# Replacements in a nanobody against a tRNA methyltransferase

The target is tRNA (guanosine(18)-2'-O)-methyltransferase from Bacteroidota.

Target sequence: MDDRELLDRLGAFITPHKRALFDRLAPQRTRHVTVVLEDLYQAHNASAVLRTCDLLGIQEVHAIEAHNRFTANKEIALGSDKWATVHRYAGPDGALACIGALRASGHRIVATTPHAEAWTPEDVPIDRPIAFCFGTELHGLSDTLLGSCDGTLRIPMHGFTESYNISVSAAIVLYTVMTRLRRSTVAWQPDEATITALKLQWTRAALHDATAIEQRLRTGAP

Starting nanobody, numbered sequentially: QVQLQESGGGLVQPGGSLRLSCAASGRIFNIIGLSWFRQAPGKEREFVATAEWEDGRTFYADSVQGRFTVSRDNAKNTVYLQMNSLKPEDTAVYYCAILRRLSESLPKLYWGQGTQVTVSS

Predicted complex (target, then binder):
Amino acid sequence: MDDRELLDRLGAFITPHKRALFDRLAPQRTRHVTVVLEDLYQAHNASAVLRTCDLLGIQEVHAIEAHNRFTANKEIALGSDKWATVHRYAGPDGALACIGALRASGHRIVATTPHAEAWTPEDVPIDRPIAFCFGTELHGLSDTLLGSCDGTLRIPMHGFTESYNISVSAAIVLYTVMTRLRRSTVAWQPDEATITALKLQWTRAALHDATAIEQRLRTGAP
Amino acid sequence: QVQLQESGGGLVQPGGSLRLSCAASGRIFNIIGLSWFRQAPGKEREFVATAEWEDGRTFYADSVQGRFTVSRDNAKNTVYLQMNSLKPEDTAVYYCAILRRLSESLPKLYWGQGTQVTVSS
């Protein structure tokens, strides 16, 4: 049973409204822009970034858990954590594993910083897939991640304070970049195979017993 | 378990070439990609090059772009790093790493033992 047939069969177990919603949203998602969240310990910041990504159509989020577990607050995330694809990289090699995954998918890795000479959200190249890295307010990004970045990005600032809150920084960067991307000729939209995979992911997430149903369908049970 | 064996390191003069090999064995499934990293004395381990497992697309760090090439021999489960126009700055221990997906959201790196590359005049 191929994925298209499986999607048709599993889709019978969710409401027509939800199925129509998945059909409308899947072509609007992108893997061209993604984010890296390194060692966020505050559930509020993690949840706010997830919600921003969901609303902007950014499907994938990478969480490096060298010291802190990535945890979303459901009251802030409002279900966005359910539909997102969150890749978690635990342990001492987490940053290197994240770098490896992003390189395998062809992403440019861009570190956000308030201090270095850098691209801005308006001029950062978006011709290739791109990942924006956000670190903690106390320690910033690790030397490991910074050492493998392709460049840095700074939001222009004219105030007495040195930086935005991390979730605000993410919103400004991601909104600006996504607006540019959707107006560009870049092929940011998912292909048919990716759309099918997203709908399967979301259909499984919508079902309590997806594994059992799927096993019955694969063995030919009605 | 994935096991990785690097070979091909050595001493070379500036401008010279070396070819590193990484032979993979064991549980080689659910692979995202194979990457080369390097670590110079006193520095952090850094990305060098990668090959995406399914489609073979490659990506290179800016410092090695145009000089290094990744290739794969699927029949031997071996990945190569061809290093040309070597510079003293390329001196490091080079590590091969395979990134496996243990679950939809849980990627994990598996490392080889490393092979020393020394570029000196």
């Amino acid at each position: 049973m191929d994925d298209r047939e499986l999607l048709d069969r599993l889709g019978a177990f969710i409401t027509p409204h939800k199925r129509a919603l998945f059909d409308r949203l899947a072509p609007q998602r992108t893997r061209h822009v993604t984010v890296v969240l390194e060692d966020l310990y505050q559930a509020h910041n993690a949840s706010a970034v997830l919600r921003t990504c969901d609303l902007l159509g950014i499907q994938e989020v990478h969480a490096i858990e060298a010291h802190n577990r990535f945890t979303a607050n459901k009251e802030i995330a409002l279900g966005s954590d359910k539909w997102a694809t969150v890749h978690r990289y635990a342990g001492p090699d987490g940053a290197l594993a994240c770098i490896g995954a992003l390189r395998a998918s062809g992403h440019r890795i861009v570190a956000t910083t308030p201090h270095a000479e850098a691209w801005t959200p308006e001029d950062v190249p978006i011709d290739r897939p791109i990942a924006f890295c956000f670190g903690t307010e106390l320690h910033g990004l690790s030397d490991t991640l910074l050492g493998s970045c392709d460049g840095t990005l700074r939001i222009p600032m004219h105030g007495f304070t040195e930086s935005y809150n991390i979730s605000v920084s993410a919103a400004i960067v991601l909104y600006t970049v996504m607006t540019r991307l959707r107006r560009s000729t870049v092929a940011w939209q998912p292909d048919e195979a990716t759309i099918t995979a997203l709908k399967l992911q979301w259909t499984r997430a919508a079902l309590h017993d997806a594994t059992a149903i799927e096993q019955r369908l694969r063995t030919g049970a009605p | 378990q994935v096991q990785l064996q690097e070979s091909g390191g050595g001493l070379v003069q500036p401008g010279g070439s070396l070819r590193l090999s990484c032979a993979a064995s064991g549980r080689i499934f659910n692979i995202i990609g194979l990457s080369w990293f390097r670590q110079a004395p006193g520095k952090e381990r850094e990305f060098v090059a990668t090959a995406e497992w399914e489609d073979g697309r490659t990506f290179y760090a800016d410092s090695v772009q145009g000089r290094f090439t990744v290739s794969r021999d699927n029949a031997k489960n071996t990945v190569y790093l061809q290093m040309n126009s070597l510079k003293p700055e390329d001196t490091a221990v080079y590590y091969c790493a395979i990134l496996r997906r243990l679950s939809e959201s849980l990627p994990k790196l598996y490392w080889g033992q490393g092979t020393q590359v020394t570029v000196s005049s």

All structures and binding outcomes are computed predictions, not measurements.

## Step 1: valine in place of Ile32, threonine in place of Gly33

With valine in place of Ile32 and threonine in place of Gly33, both in CDR1, the binder ranks far worse than the starting design, which remains the template. Ile32 only grazes target Ala104, and Gly33 has no stable contact. The variant cannot be placed reliably, and these sparse contacts do not explain why.

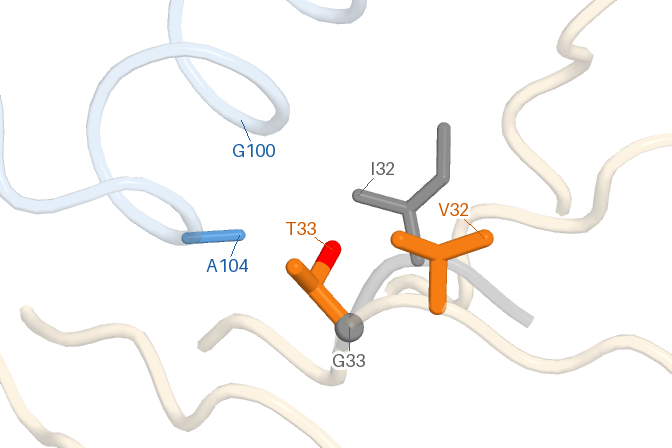
Val32 and Thr33 (orange) are overlaid on the template's residues (gray), with target Gly100 and Ala104 in blue. In every panel, a dashed line is a polar contact in that particular model; the text follows the consensus of the predictions, so the two can differ.

## Step 2: proline in place of Leu109

The modelled interface deteriorates sharply with proline in place of CDR3 Leu109. The leucine rests against Leu96 and Ala97 on a target helix, whereas the variant finds no dependable pose. Proline probably sacrifices this hydrophobic packing and may also distort the backbone.

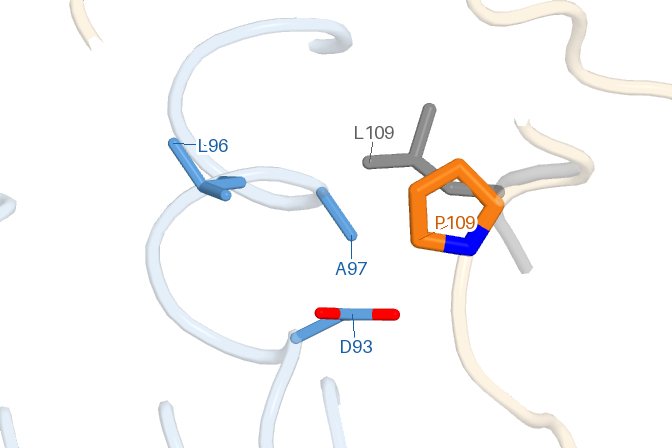
Proline in place of Leu109 is superimposed on the template beside target Asp93, Leu96 and Ala97.

## Step 3: threonine in place of Ser105

Threonine in place of CDR3 Ser105 ranks far better and gives a new template. Both residues form a backbone-to-backbone hydrogen bond with Arg88 on a target strand. Threonine gives up serine's hydrogen bond to the target Val86 backbone but packs against Val86 and His87. Its extra methyl group plausibly supplies that packing, and its β-branched shape may suit an extended backbone.

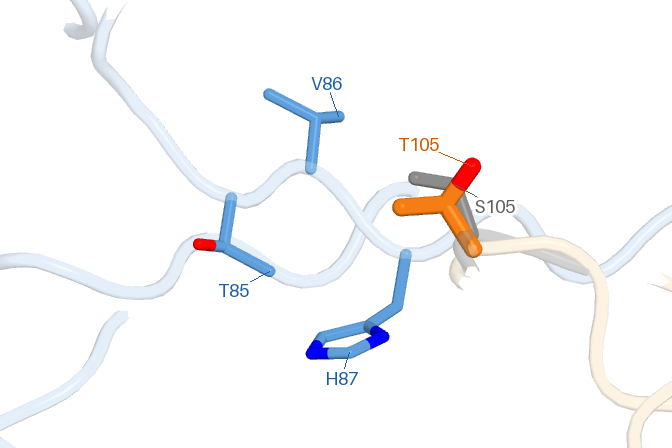
Threonine in place of binder Ser105 is shown with target Thr85, Val86 and His87.

## Step 4: tyrosine in place of Ile32, threonine in place of Leu99

Combining tyrosine in place of CDR1 Ile32 with threonine in place of CDR3 Leu99 ranks far worse. In the template, Leu99 covers target Ala97 and Ala101, while Ile32 hardly reaches target Ala104. No reliable pose emerges for the variant. A shorter, polar threonine may cover the alanines poorly, although the bulky tyrosine could also be responsible.

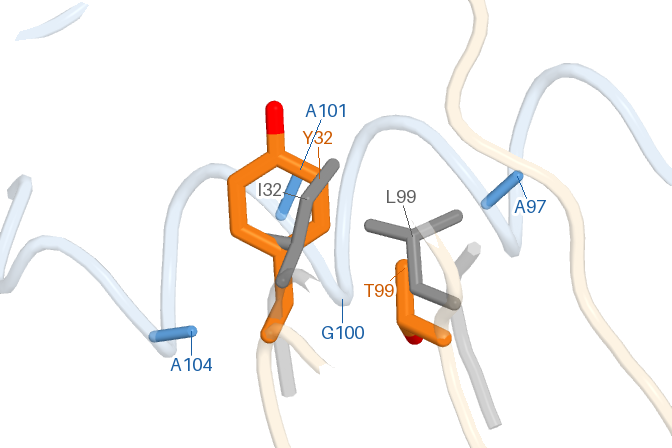
The replacements Tyr32 and Thr99 appear with target Ala97, Gly100, Ala101 and Ala104.

## Step 5: aspartate in place of Pro107

Aspartate in place of CDR3 Pro107 causes a large deterioration of the modelled interface. It preserves packing against target Tyr89 and adds a main-chain hydrogen bond with target Arg88, but binder Thr105 loses its packing against target Val86. The cost of partly burying a carboxylate may outweigh the new bond.

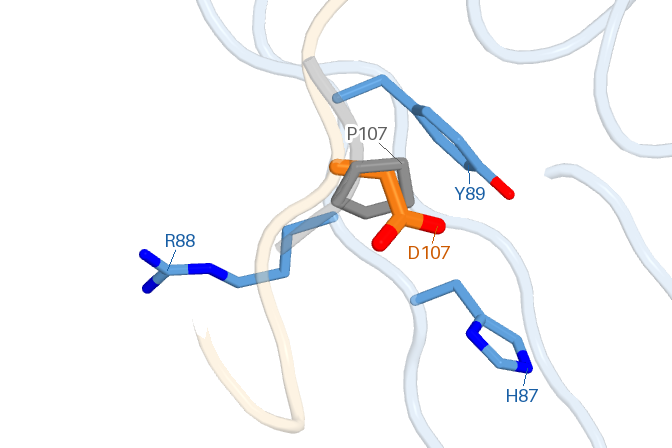
Aspartate in place of Pro107 is shown beside target His87, Arg88 and Tyr89.

## Step 6: serine in place of Thr50, glutamate in place of Arg57

The design ranks far worse when CDR2 carries serine in place of Thr50 and glutamate in place of Arg57. Thr50 packs against target Arg103, whereas serine only brushes Arg103 and Ala104. Glutamate loses the arginine's faint contacts with target Ala104 and Ser105, and binder Trp111 stops packing against target Asp93. Either the missing methyl group or the charge reversal could contribute.

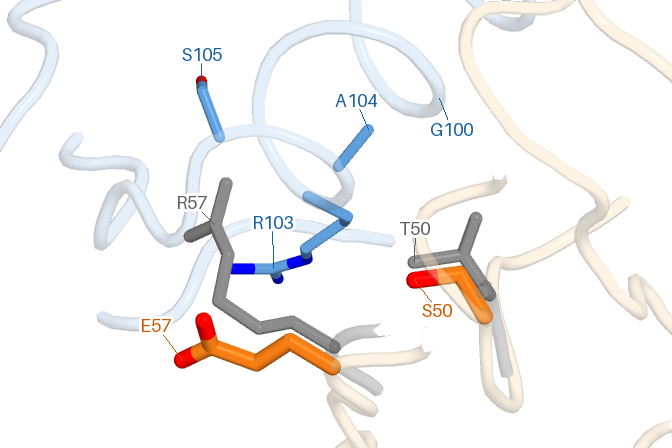
The replacements Ser50 and Glu57 appear with target Gly100, Arg103, Ala104 and Ser105.

## Step 7: tyrosine in place of Glu104

Tyrosine in place of CDR3 Glu104 leaves the ranking essentially unchanged, and the template stands. Glutamate makes only glancing contact with target His87, while tyrosine hydrogen-bonds to target Arg31 and packs against Thr85. These additional contacts bring no evident predicted benefit.

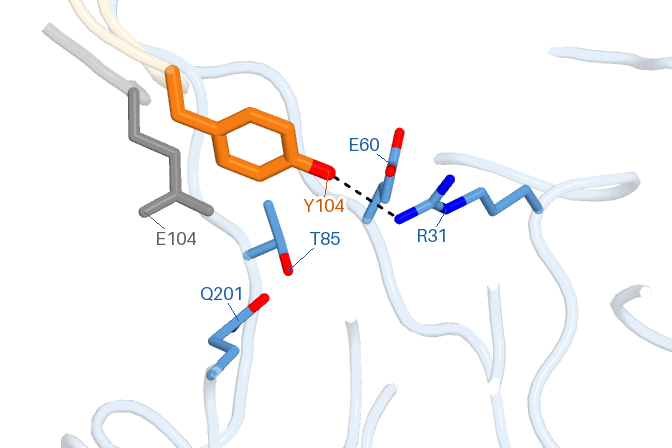
Tyrosine in place of Glu104 is shown with target Arg31, Glu60, Thr85 and Gln201.

## Step 8: glycine in place of Ile32, tyrosine in place of Leu99

With glycine in place of CDR1 Ile32 and tyrosine in place of CDR3 Leu99, the modelled interface deteriorates severely. Leucine's packing against target Ala97 and Ala101, and isoleucine's light touch on Ala104, give way to an uncertain pose. Glycine may loosen CDR1, or tyrosine may crowd the helix; this step cannot separate the two.

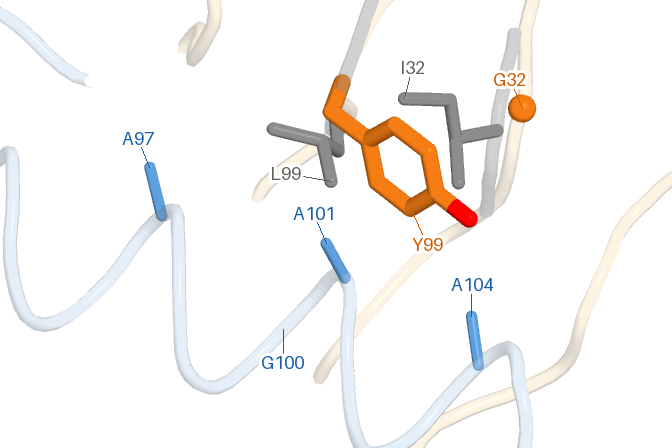
Gly32 and Tyr99 are overlaid on the template near target Ala97, Gly100, Ala101 and Ala104.

## Step 9: isoleucine in place of Phe59

A variant with isoleucine in place of CDR2 Phe59 ranks about level with the template and is not kept. Both side chains lie against target Arg103, and binder Arg57 gains a hydrogen bond to the target Ala104 backbone. An aromatic ring therefore seems dispensable for this contact.

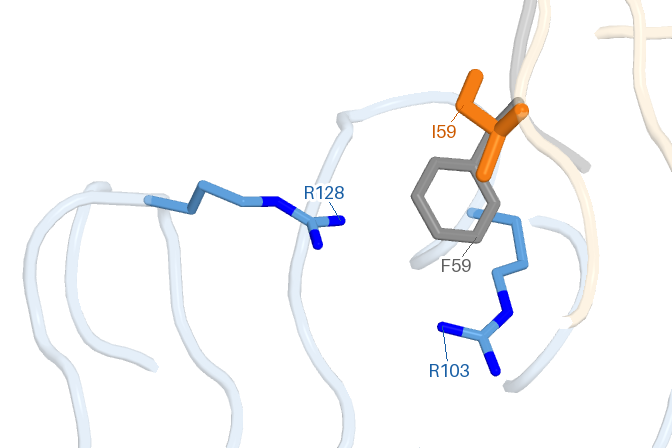
Isoleucine in place of Phe59 appears with target Arg103 and Arg128.

## Step 10: phenylalanine in place of Thr50 and Pro107

Phenylalanine in place of both CDR2 Thr50 and CDR3 Pro107 ranks far worse. The original residues pack against target Arg103 and Tyr89, respectively, but the variant has no well-defined pose. One or both rings may be too large for the available space.

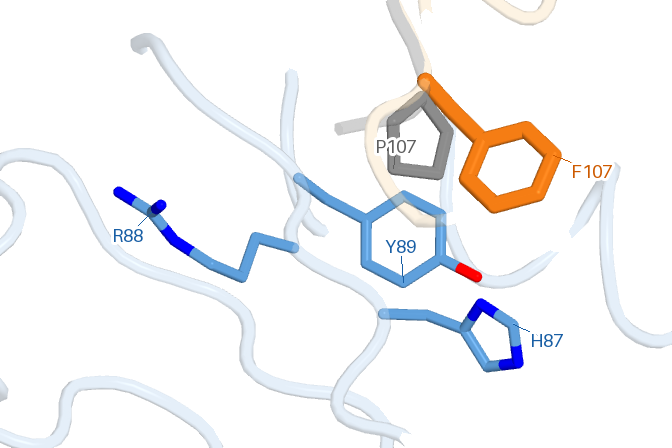
Phenylalanine in place of Pro107 is shown with target His87, Arg88 and Tyr89.

## Step 11: tyrosine in place of Leu99

On its own, tyrosine in place of CDR3 Leu99 makes the modelled interface deteriorate greatly. The pose is again unreliable, so this replacement is damaging even with Ile32 intact. Leucine fits against the methyl groups of target Ala97 and Ala101, a surface that probably accommodates a long ring with a polar tip poorly.

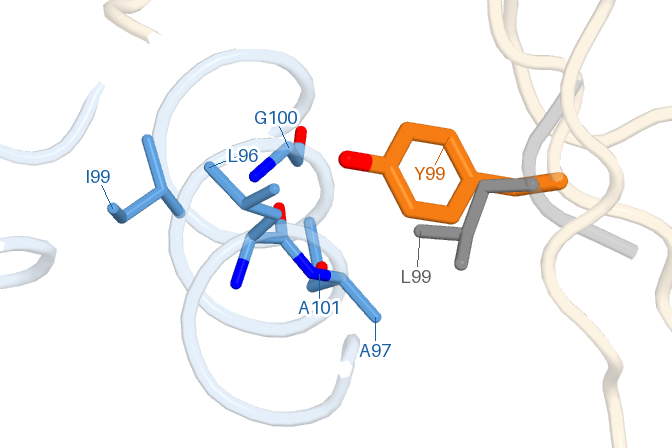
Tyrosine in place of binder Leu99 is overlaid on the template beside target Leu96, Ala97, Ile99, Gly100 and Ala101.

## Step 12: asparagine in place of Asp55, isoleucine in place of Pro107

The modelled interface improves with asparagine in place of CDR2 Asp55 and isoleucine in place of CDR3 Pro107, and both enter the template. Position 55 has no persistent contact before or after. Isoleucine retains packing against target Tyr89, extends it to His87 and forms a main-chain hydrogen bond with Arg88. Binder Arg101 also gains a hydrogen bond to target His87, and binder Thr105 now packs against Arg88. Unlike proline, isoleucine has a backbone NH, and unlike aspartate it is nonpolar, a combination that may suit this strand, though it is not tested alone.

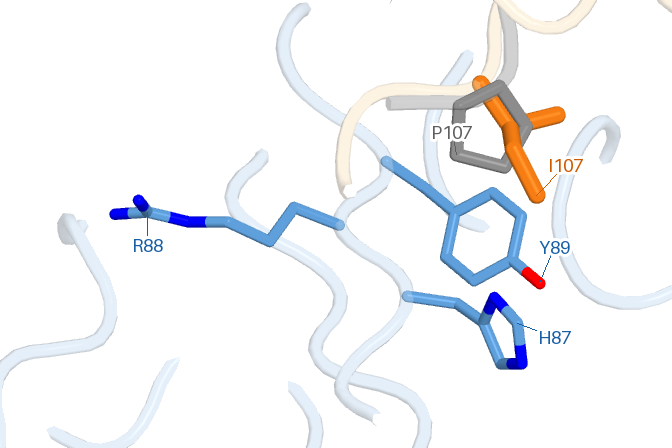
Isoleucine in place of Pro107 appears beside target His87, Arg88 and Tyr89.

## Step 13: aspartate in place of Asn55, serine in place of Glu104

The ranking holds steady with aspartate in place of CDR2 Asn55 and serine in place of CDR3 Glu104, so neither is adopted. Position 55 still lacks a stable contact, and either residue at 104 merely skims target Val86. Tolerance of the reversion suggests that the preceding gain owes more to Ile107.

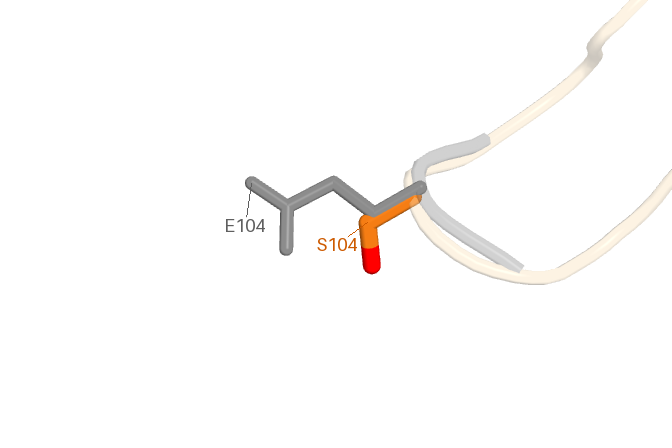
Serine in place of Glu104 is shown, with no target residue near enough to draw.

## Step 14: valine in place of Glu52

Valine in place of CDR2 Glu52 ranks better and is carried forward. In the template, glutamate scarcely meets target Ala104, whereas valine packs against it. Binder Phe59 also gains packing against Ala104, although binder Phe47 loses a backbone hydrogen bond to target Ser148. A compact nonpolar side chain probably matches the alanine better than a flexible, charged one.

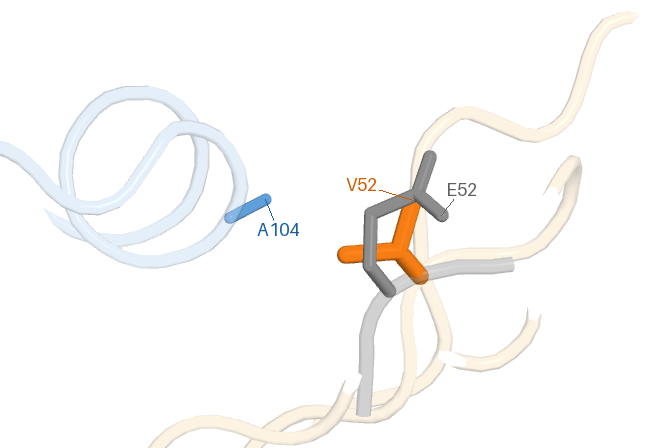
Valine in place of Glu52 is shown next to target Ala104.

## Step 15: aspartate in place of Leu34, valine in place of Leu102

Aspartate in place of CDR1 Leu34, together with valine in place of CDR3 Leu102, ranks about the same, and the template is retained. Neither position contacts the target consistently in either design, which may explain the tolerance.

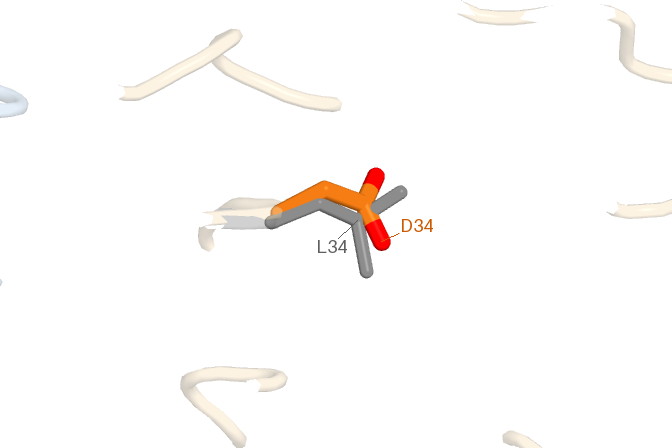
Aspartate in place of Leu34 appears without target residues, none being close enough to draw.

## Final design and target preferences

The best design is the one from step 14. It carries Val52, Asn55, Thr105 and Ile107, ranks far better than the start and has a confidently predicted interface.

Final sequence: QVQLQESGGGLVQPGGSLRLSCAASGRIFNIIGLSWFRQAPGKEREFVATAVWENGRTFYADSVQGRFTVSRDNAKNTVYLQMNSLKPEDTAVYYCAILRRLSETLIKLYWGQGTQVTVSS

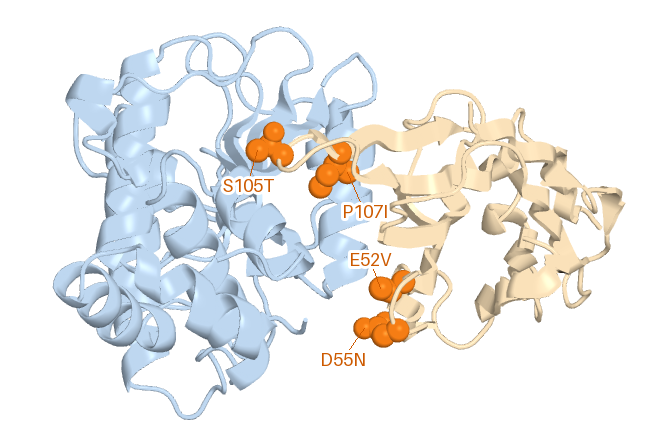
The final complex shows the target in pale blue and the binder in pale orange, with side chains that differ from the start as orange spheres.

The predictions favor nonpolar coverage of the target helix spanning Leu96 to Ala104. Binder framework residues Phe37, Arg45 and Trp111 join CDR3 Leu109 around target Leu96, and binder Phe47 meets target Ile99 and Arg103. Binder Trp111 and Glu44 add hydrogen bonds to target Asp93 and Thr144, respectively, although no step tests the framework. Along the helix, the favored binder residues are leucine at 99 and 109, a compact hydrophobe such as valine at 52, and phenylalanine or isoleucine at 59. Threonine is the safest choice at 50, though its alternatives appear only in paired replacements.

Along the target strand from Val86 to Tyr89, the predictions favor backbone pairing with Arg88, supported by packing from β-branched side chains: threonine at binder position 105 and isoleucine at 107. They disfavor aspartate at 107, proline at 109 and tyrosine at 99, and they reward closely fitting, modestly sized side chains more consistently than extra hydrogen bonds.